The target is the GntR DNA-binding transcription regulator from Corynebacterium.

Target sequence: MKAMYLVIEPDSPVPIFQQIHDGIVEGILQGRLNHGDLLLPVRKVAVEYGVNPATVKKAYDQLQEEGLVRTEPRSGTVITQPTKPTNEQRGQLRASLRTTVARALAQGFSPEEIHKTIDDLAISVS

Starting minibinder sequence: SEELEEELEDKETEYRQIQEFIALKRIVDAGGSEGALSPAELFRFQLLRNEFKQYPGMPANPTLAQLLAFEKKLAAEVRRLQ

This is the structural model for those sequences.
Amino acid sequence: MKAMYLVIEPDSPVPIFQQIHDGIVEGILQGRLNHGDLLLPVRKVAVEYGVNPATVKKAYDQLQEEGLVRTEPRSGTVITQPTKPTNEQRGQLRASLRTTVARALAQGFSPEEIHKTIDDLAISVS
Amino acid sequence: SEELEEELEDKETEYRQIQEFIALKRIVDAGGSEGALSPAELFRFQLLRNEFKQYPGMPANPTLAQLLAFEKKLAAEVRRLQ
């Protein structure tokens, strides 16, 4: 099992479950969590960080819906990061970007500015 | 069933957490501000506040009376699940 080294900001407006989720995603992107790595069980994370098990489960469930982990009843929760996105993940990306792009256009951002923002973000998180 | 056992454990955890939140809230109220808490206590208080603000009917900055009412609700739920 891999230590996750999550940083929790308890006074943040970001809900704790979202902070846990985002910390695991960051760990994957930065190479600290790799394909096939076994995450700590929900209850062990809850004890370690002093949070409700339901909060951790919510984060793990979201990761599973996104295809970033798979949870086996007897084996635990394993990082799944294939070399190619699945069709489901492609659909999730399209749906999420459609909403974000629509809001940004309505706010007055140009398509060119939106494109540059995405490029800058992809560079900064890699 | 295993599902009921997990539900009970989760509710028992929530019950212990609300009791901890209440204890810290009493210190804050007695001291007149969150400055009455040690750094470790302040971290814990803020985390519990963040956790519980997501429950229906829980304000972002609950009063002691609101926390005690929620504790009573959780105690009843734990008893029902036993």
């Amino acid at each position: 099992m891999k230590a996750m080294y999550l940083v929790i900001e308890p006074d943040s407006p970001v809900p704790i479950f979202q902070q846990i989720h985002d910390g695991i995603v960051e760990g994957i992107l930065q190479g600290r969590l790799n394909h096939g790595d076994l995450l700590l069980p929900v209850r062990k994370v809850a004890v370690e960080y002093g949070v409700n098990p339901a909060t951790v489960k919510k984060a793990y469930d979201q990761l599973q819906e996104e295809g970033l982990v798979r949870t086996e009843p007897r084996s635990g929760t394993v990082i799944t990061q294939p070399t190619k996105p699945t069709n489901e993940q492609r659909g999730q990306l399209r749906a999420s970007l459609r909403t974000t792009v629509a809001r940004a256009l309505a706010q007055g951002f140009s398509p060119e500015e939106i494109h540059k923002t995405i490029d800058d973000l992809a560079i900064s998180v890699s | 069933s295993e599902e009921l056992e997990e539900e009970l454990e989760d509710k028992e955890t929530e019950y212990r957490q609300i009791q901890e939140f209440i204890a810290l809230k009493r210190i804050v109220d007695a001291g007149g501000s969150e400055g009455a808490l040690s750094p470790a206590e302040l971290f814990r208080f803020q985390l519990l506040r963040n956790e519980f603000k997501q429950y229906p009917g829980m304000p972002a900055n609950p009063t002691l009376a609101q926390l005690l009412a929620f504790e009573k609700k959780l105690a009843a739920e734990v008893r029902r699940l036993q």

All structures and binding changes described here are computed predictions, not laboratory measurements.

## Trial 1: L47->T

Binder L47, in helix 2, rests against target V51. With threonine in its place, predicted binding is reduced, and the starting design remains the current lead. The variant cannot be placed reliably on the target. A smaller, more polar side chain probably covers the nonpolar valine less well.

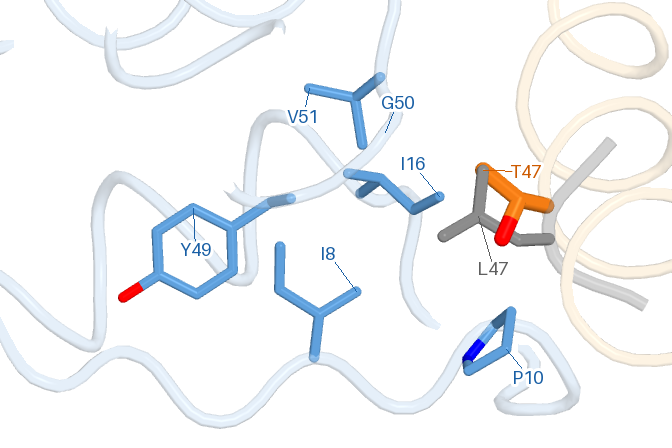
L47->T is shown with the old side chain in gray, the new one in orange, and target residues including P10, I16 and V51 in blue. In every panel, a dashed line is a polar contact in that particular model; only those that persist from model to model count as bonds in the text.

## Trial 2: L4->D

Binder L4, in helix 1, has no consistent contact with the target. Aspartate leaves predicted binding essentially unchanged and is not kept. It finds no steady partner either, which likely explains why the added charge matters little.

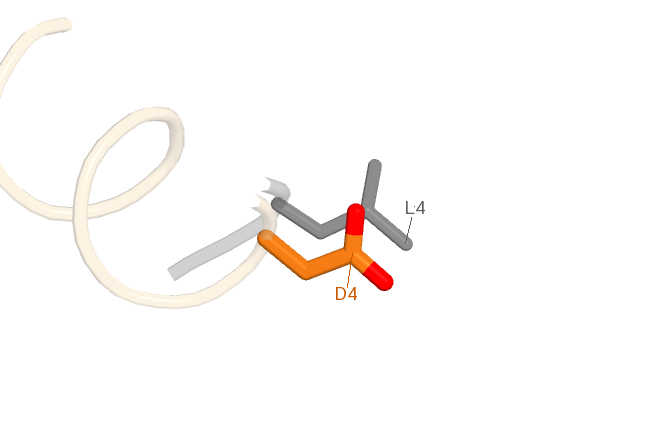
L4->D is shown with no target residue near enough to draw.

## Trial 3: L47->F

An aromatic ring replaces the binder leucine that touches target V51. The result is a large predicted loss, and the edit is dropped. No dependable bound structure emerges, but the rigid ring may fit poorly in a space that accommodates leucine.

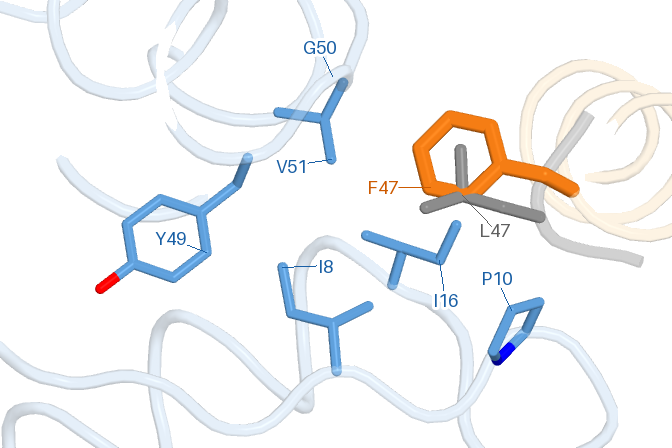
L47->F is shown near target P10, I16, Y49 and V51.

## Trial 4: Q46->E/L47->W/R49->I

In binder helix 2, Q46 lies against target P10 and D11, L47 meets target V51, and R49 has no steady partner. The triple variant is expected to be a much weaker binder and is set aside. Its contacts are uncertain. Tryptophan may crowd the site and glutamate may repel target D11, but the effects cannot be separated.

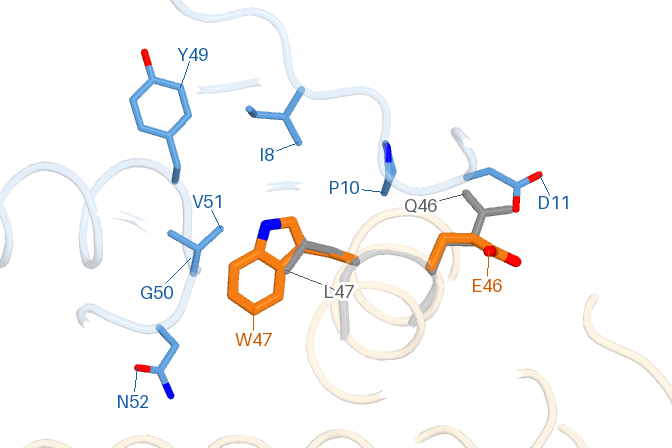
L47->W and Q46->E are overlaid on the current lead's pose, near target P10, D11 and V51.

## Trial 5: L47->T/E51->T/K53->F

Binder L47 touches target V51, while binder K53 only grazes target S12 and P13. Binder E51 lies against target V51 and T55 and hydrogen-bonds to T55 and the N52 backbone. Predicted binding is greatly reduced, so none of the edits is kept. The bound arrangement is unresolved. The loss exceeds that from L47->T alone, suggesting a further cost from the other edits, perhaps because threonine cannot reproduce the glutamate's hydrogen bonds.

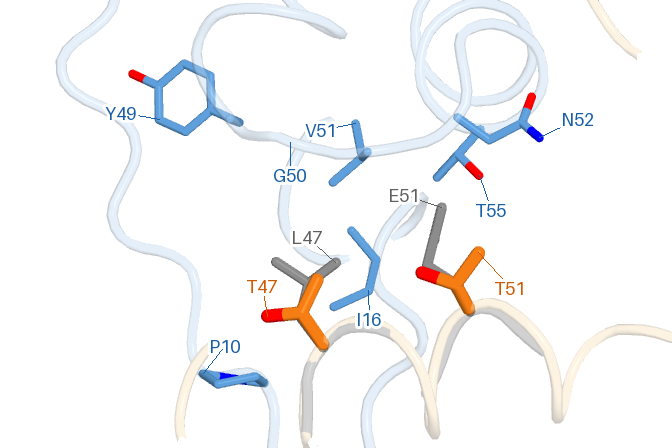
E51->T and L47->T are overlaid on the current lead's pose, near target V51, N52 and T55.

## Trial 6: N50->T

Binder N50 hydrogen-bonds to the backbone of target loop residues P10 and S12 and touches target I16. Threonine brings a predicted loss and is discarded. Its contacts cannot be assigned, but it probably lacks the reach and bonding geometry that the asparagine amide offers this loop.

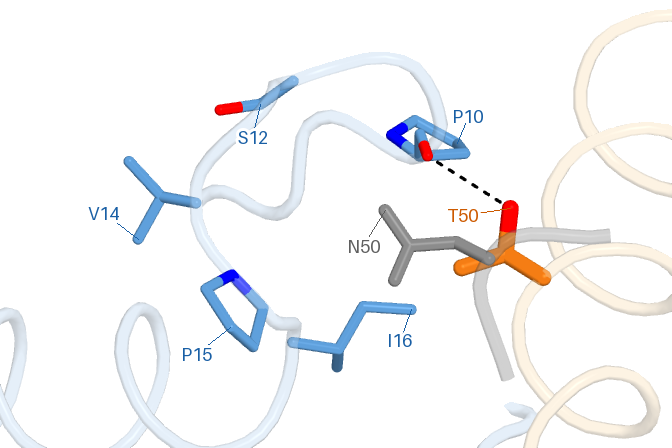
N50->T is shown with target P10, S12, V14, P15 and I16.

## Trial 7: L47->Y

Tyrosine takes the place of binder L47, beside target V51. This variant is expected to be a far weaker binder, and leucine stays. No trustworthy placement is obtained. Together with the phenylalanine result, this suggests that the site has little room for an aromatic ring.

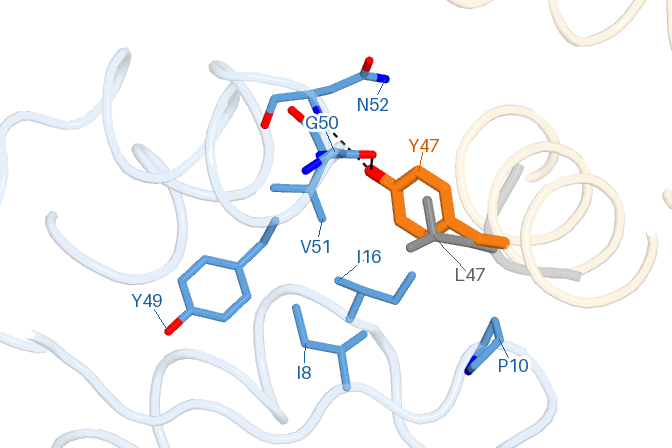
L47->Y is shown near target P10, I16, Y49 and V51.

## Trial 8: R44->P/R49->H/N50->W

Binder R44 hydrogen-bonds to the target backbone at G50, and binder N50 does so at P10 and S12. Binder R49 makes no lasting contact. The combination gives a large predicted loss and is rejected. How it would sit on the target is unclear. Proline may distort helix 2 and tryptophan may clash with the target loop, though neither is tested alone.

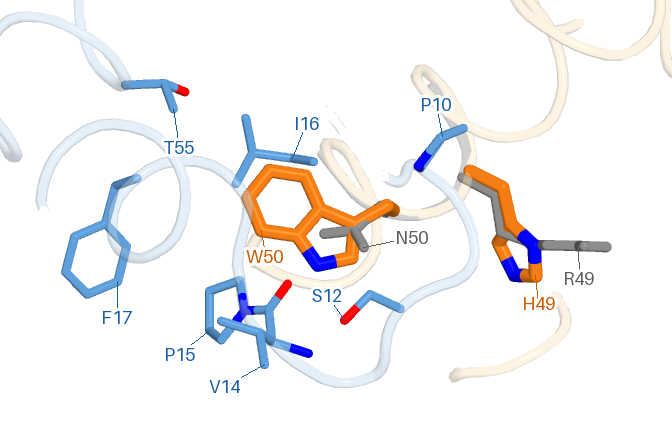
N50->W and R49->H are overlaid on the current lead's pose, near target P10, S12 and I16.

## Trial 9: F43->L

Binder F43, in helix 2, lies against target P10. Predicted binding is reduced with leucine, and the starting design is still the current lead. The modelled complex is too uncertain to give contacts. Aromatic rings often stack well on proline, and leucine may be a poor substitute for that flat face.

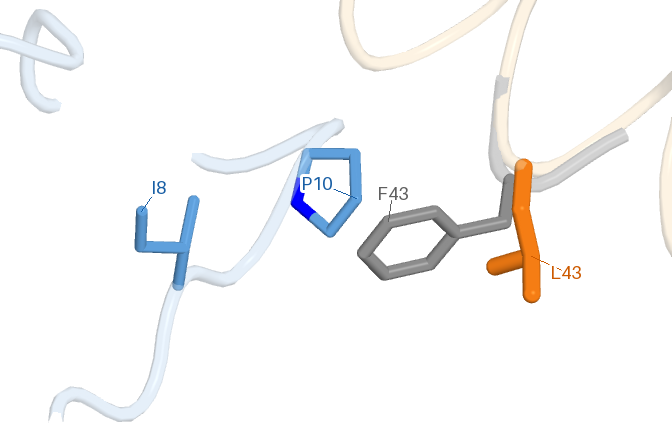
F43->L is shown with target I8 and P10.

## Trial 10: Q17->I

Binder Q17 reaches from helix 1 to touch target N52. Predicted binding is about the same with isoleucine, which is not adopted. The new residue also touches N52, so this contact apparently does not require a polar side chain.

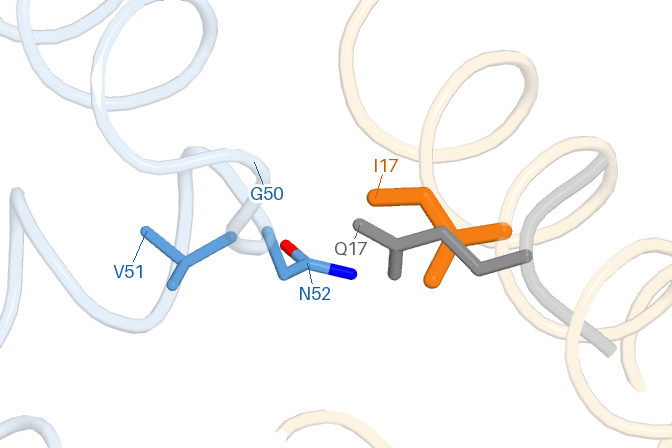
Q17->I is shown with target G50, V51 and N52.

## Trial 11: E51->D

This edit shortens binder E51, which contacts target V51 and hydrogen-bonds to target T55 and the N52 backbone. Predicted binding is improved, and the variant becomes the current lead.

Aspartate gives up the V51 contact but keeps the hydrogen bonds. New ones form from binder Q17 to the target V51 backbone and from binder Q54 to target T55. The shorter acid may let these neighbors settle into better bonding positions.

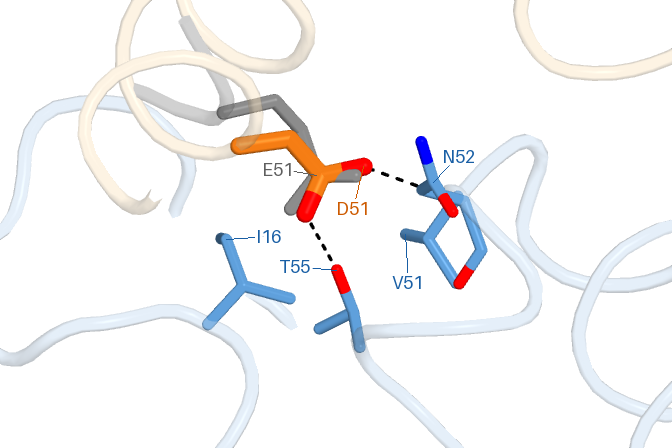
E51->D is shown with target I16, V51, N52 and T55.

## Trial 12: R44->L

Binder R44 rests on target G50 and hydrogen-bonds to its backbone. Leucine causes a large predicted loss, so arginine is retained. The variant has no well-defined position on the target. A leucine side chain cannot donate a hydrogen bond, which points to the backbone bond as an important anchor.

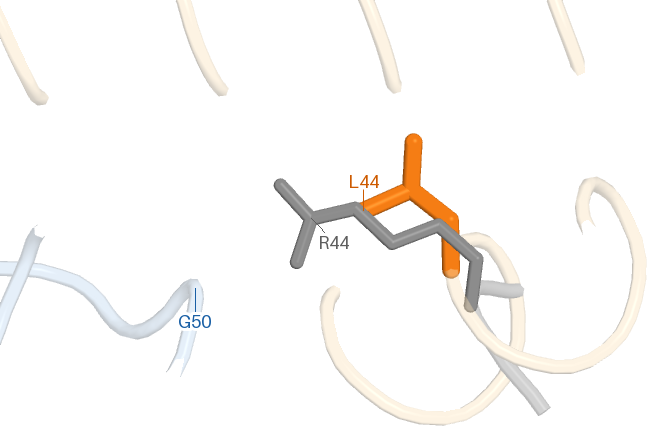
R44->L is shown with target G50.

## Trial 13: D51->H

Binder D51 hydrogen-bonds to target T55 and the N52 backbone. With histidine, the design is expected to be a much weaker binder and is not carried forward. No reliable contacts can be read. A bulkier, mostly neutral ring probably cannot accept these bonds as either acid does.

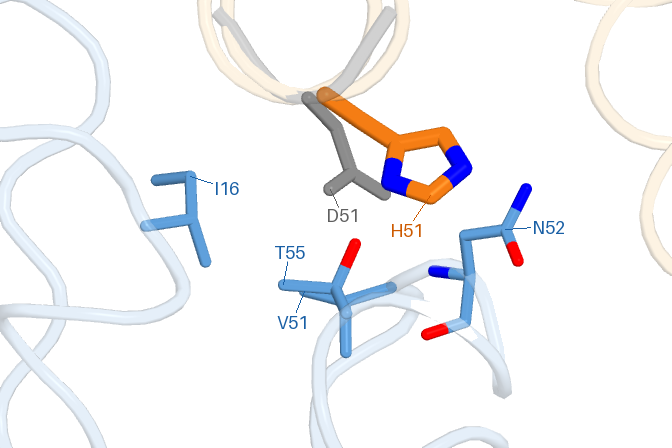
D51->H is overlaid on the current lead's pose, near target I16, V51, N52 and T55.

## Trial 14: E9->V

Binder E9, in helix 1, forms a salt bridge with target R43. Predicted binding is effectively unchanged by valine, and the current lead stands. Valine only brushes the arginine. The bridge seems to add little, perhaps because neighboring binder D10 also pairs with that residue.

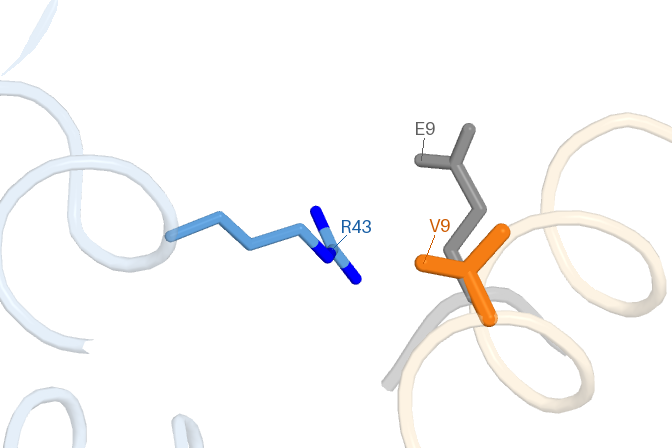
E9->V is shown with target R43.

## Trial 15: D10->F

Phenylalanine replaces binder D10, which is salt-bridged to target R43. The edit yields a predicted gain and joins D51 in the current lead.

The ring lies against target P53, A54 and K57. Proline, alanine and the hydrocarbon stem of lysine offer a nonpolar patch on this target helix, and covering it is probably worth more than the lost charge pair.

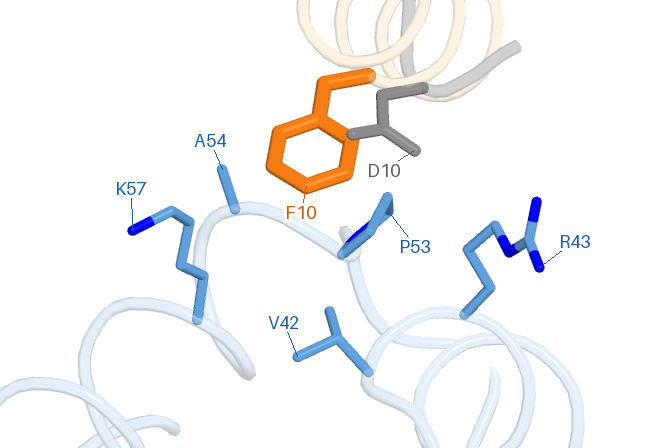
D10->F is shown near target R43, P53, A54 and K57.

## Trial 16: F43->R

Binder F43, which contacts target P10, becomes arginine. Predicted binding is reduced, and the current lead is retained.

Arginine still touches P10, while binder Q46 gains contact with target D11 and binder N50 bonds to the target V14 backbone. However, binder E14 loses contact with target N52, and binder Q17 loses its bond to the target V51 backbone. These losses, along with removal of the ring, may outweigh the additions.

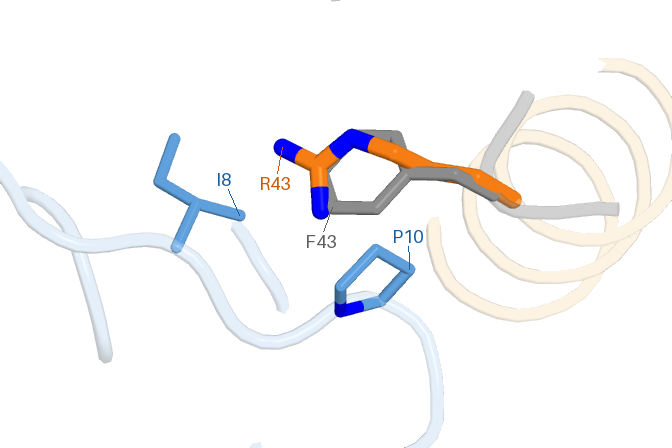
F43->R is shown with target I8 and P10.

## Trial 17: T13->V

Binder T13, in helix 1, sits against target P53. Valine gives neither a clear predicted gain nor a loss and is not kept. It preserves the contact with a similar shape, suggesting that the threonine hydroxyl contributes little.

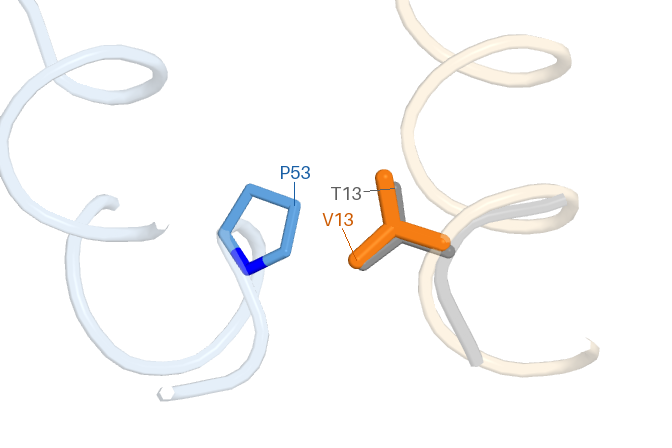
T13->V is shown with target P53.

## Trial 18: V28->I/F43->R/D51->E

Binder V28 has no steady target contact, binder F43 touches target P10, and binder D51 bonds to target T55 and the N52 backbone. The variant is expected to be a stronger binder, and all three edits enter the current lead.

Binder I28 remains without a partner. Binder R43 keeps the P10 contact and hydrogen-bonds to the target I8 backbone, while binder E51 retains the acid's bonds and reaches target I16 and V51. Binder E6, T13 and Q46 gain contacts with target K57, N52 and D11, respectively. Binder E14 and Y55 lose theirs with target N52, and binder Q17 loses its bond to target V51.

Arginine alone gives a predicted loss, and aspartate outperforms glutamate in an earlier background, so these preferences appear to depend on the surrounding sequence. The binder may sit slightly differently, but no single edit can be credited.

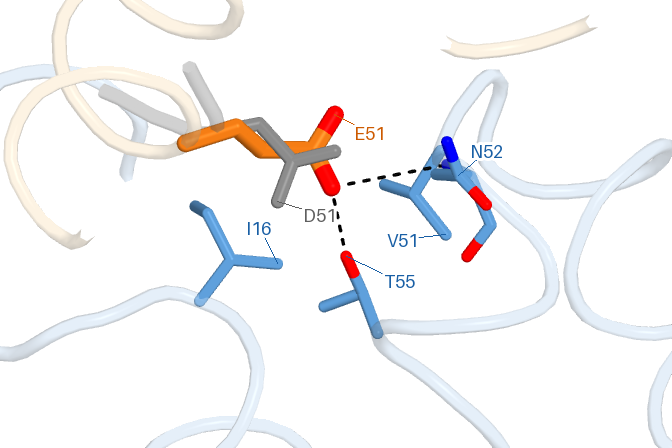
D51->E is shown with target I16, V51, N52 and T55.

## Trial 19: L47->I

In the current lead, binder L47 touches target P10 and V51. With its isomer isoleucine, predicted binding is improved, and the edit is kept.

Binder I47 contacts target P10 and I16, while binder E51 no longer touches I16. Branching closer to the backbone may fit this nonpolar site better, without the polarity of threonine or the bulk of a ring.

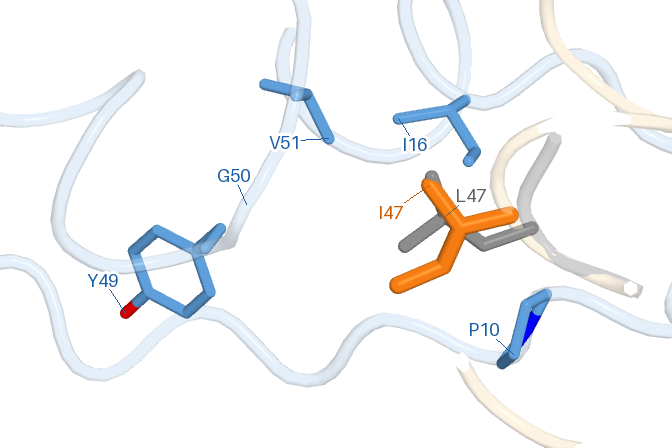
L47->I is shown near target P10, I16 and V51.

## Final design and target preferences

The best design carries D10->F/V28->I/F43->R/L47->I, with position 51 back at glutamate. It is expected to be a much stronger binder than the starting design, and its interface is modelled with confidence.

Final sequence: SEELEEELEFKETEYRQIQEFIALKRIIDAGGSEGALSPAELRRFQILRNEFKQYPGMPANPTLAQLLAFEKKLAAEVRRLQ

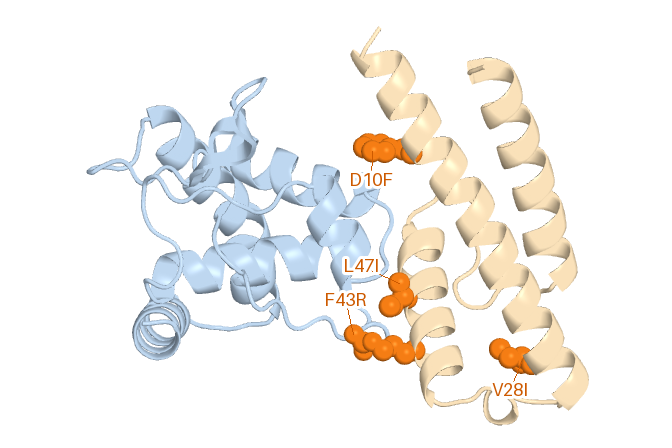
The final complex is shown with the target in pale blue, the binder in pale orange, and side chains that differ from the start as orange spheres.

The predictions favor a binder whose helix 2 combines hydrogen bonds to the target's loop backbones with closely fitted nonpolar contact. Binder R44 bonds to target G50, and binder N50 to target P10, S12, V14 and I16. Position 51 favors an acid directed at target N52 and T55, with the better length apparently depending on context. Position 47 favors a medium aliphatic side chain, with isoleucine against target P10 and I16 the best tried. Position 43 covers target P10 with phenylalanine or arginine, the latter favored only alongside V28->I/D51->E.

On binder helix 1, the predictions favor phenylalanine at position 10, over target P53, A54 and K57, while positions 9, 13 and 17 tolerate the nonpolar replacements tried. The binder edits to avoid, by these predictions, are aromatic rings or threonine at 47, leucine at 43 or 44, threonine at 50 and histidine at 51.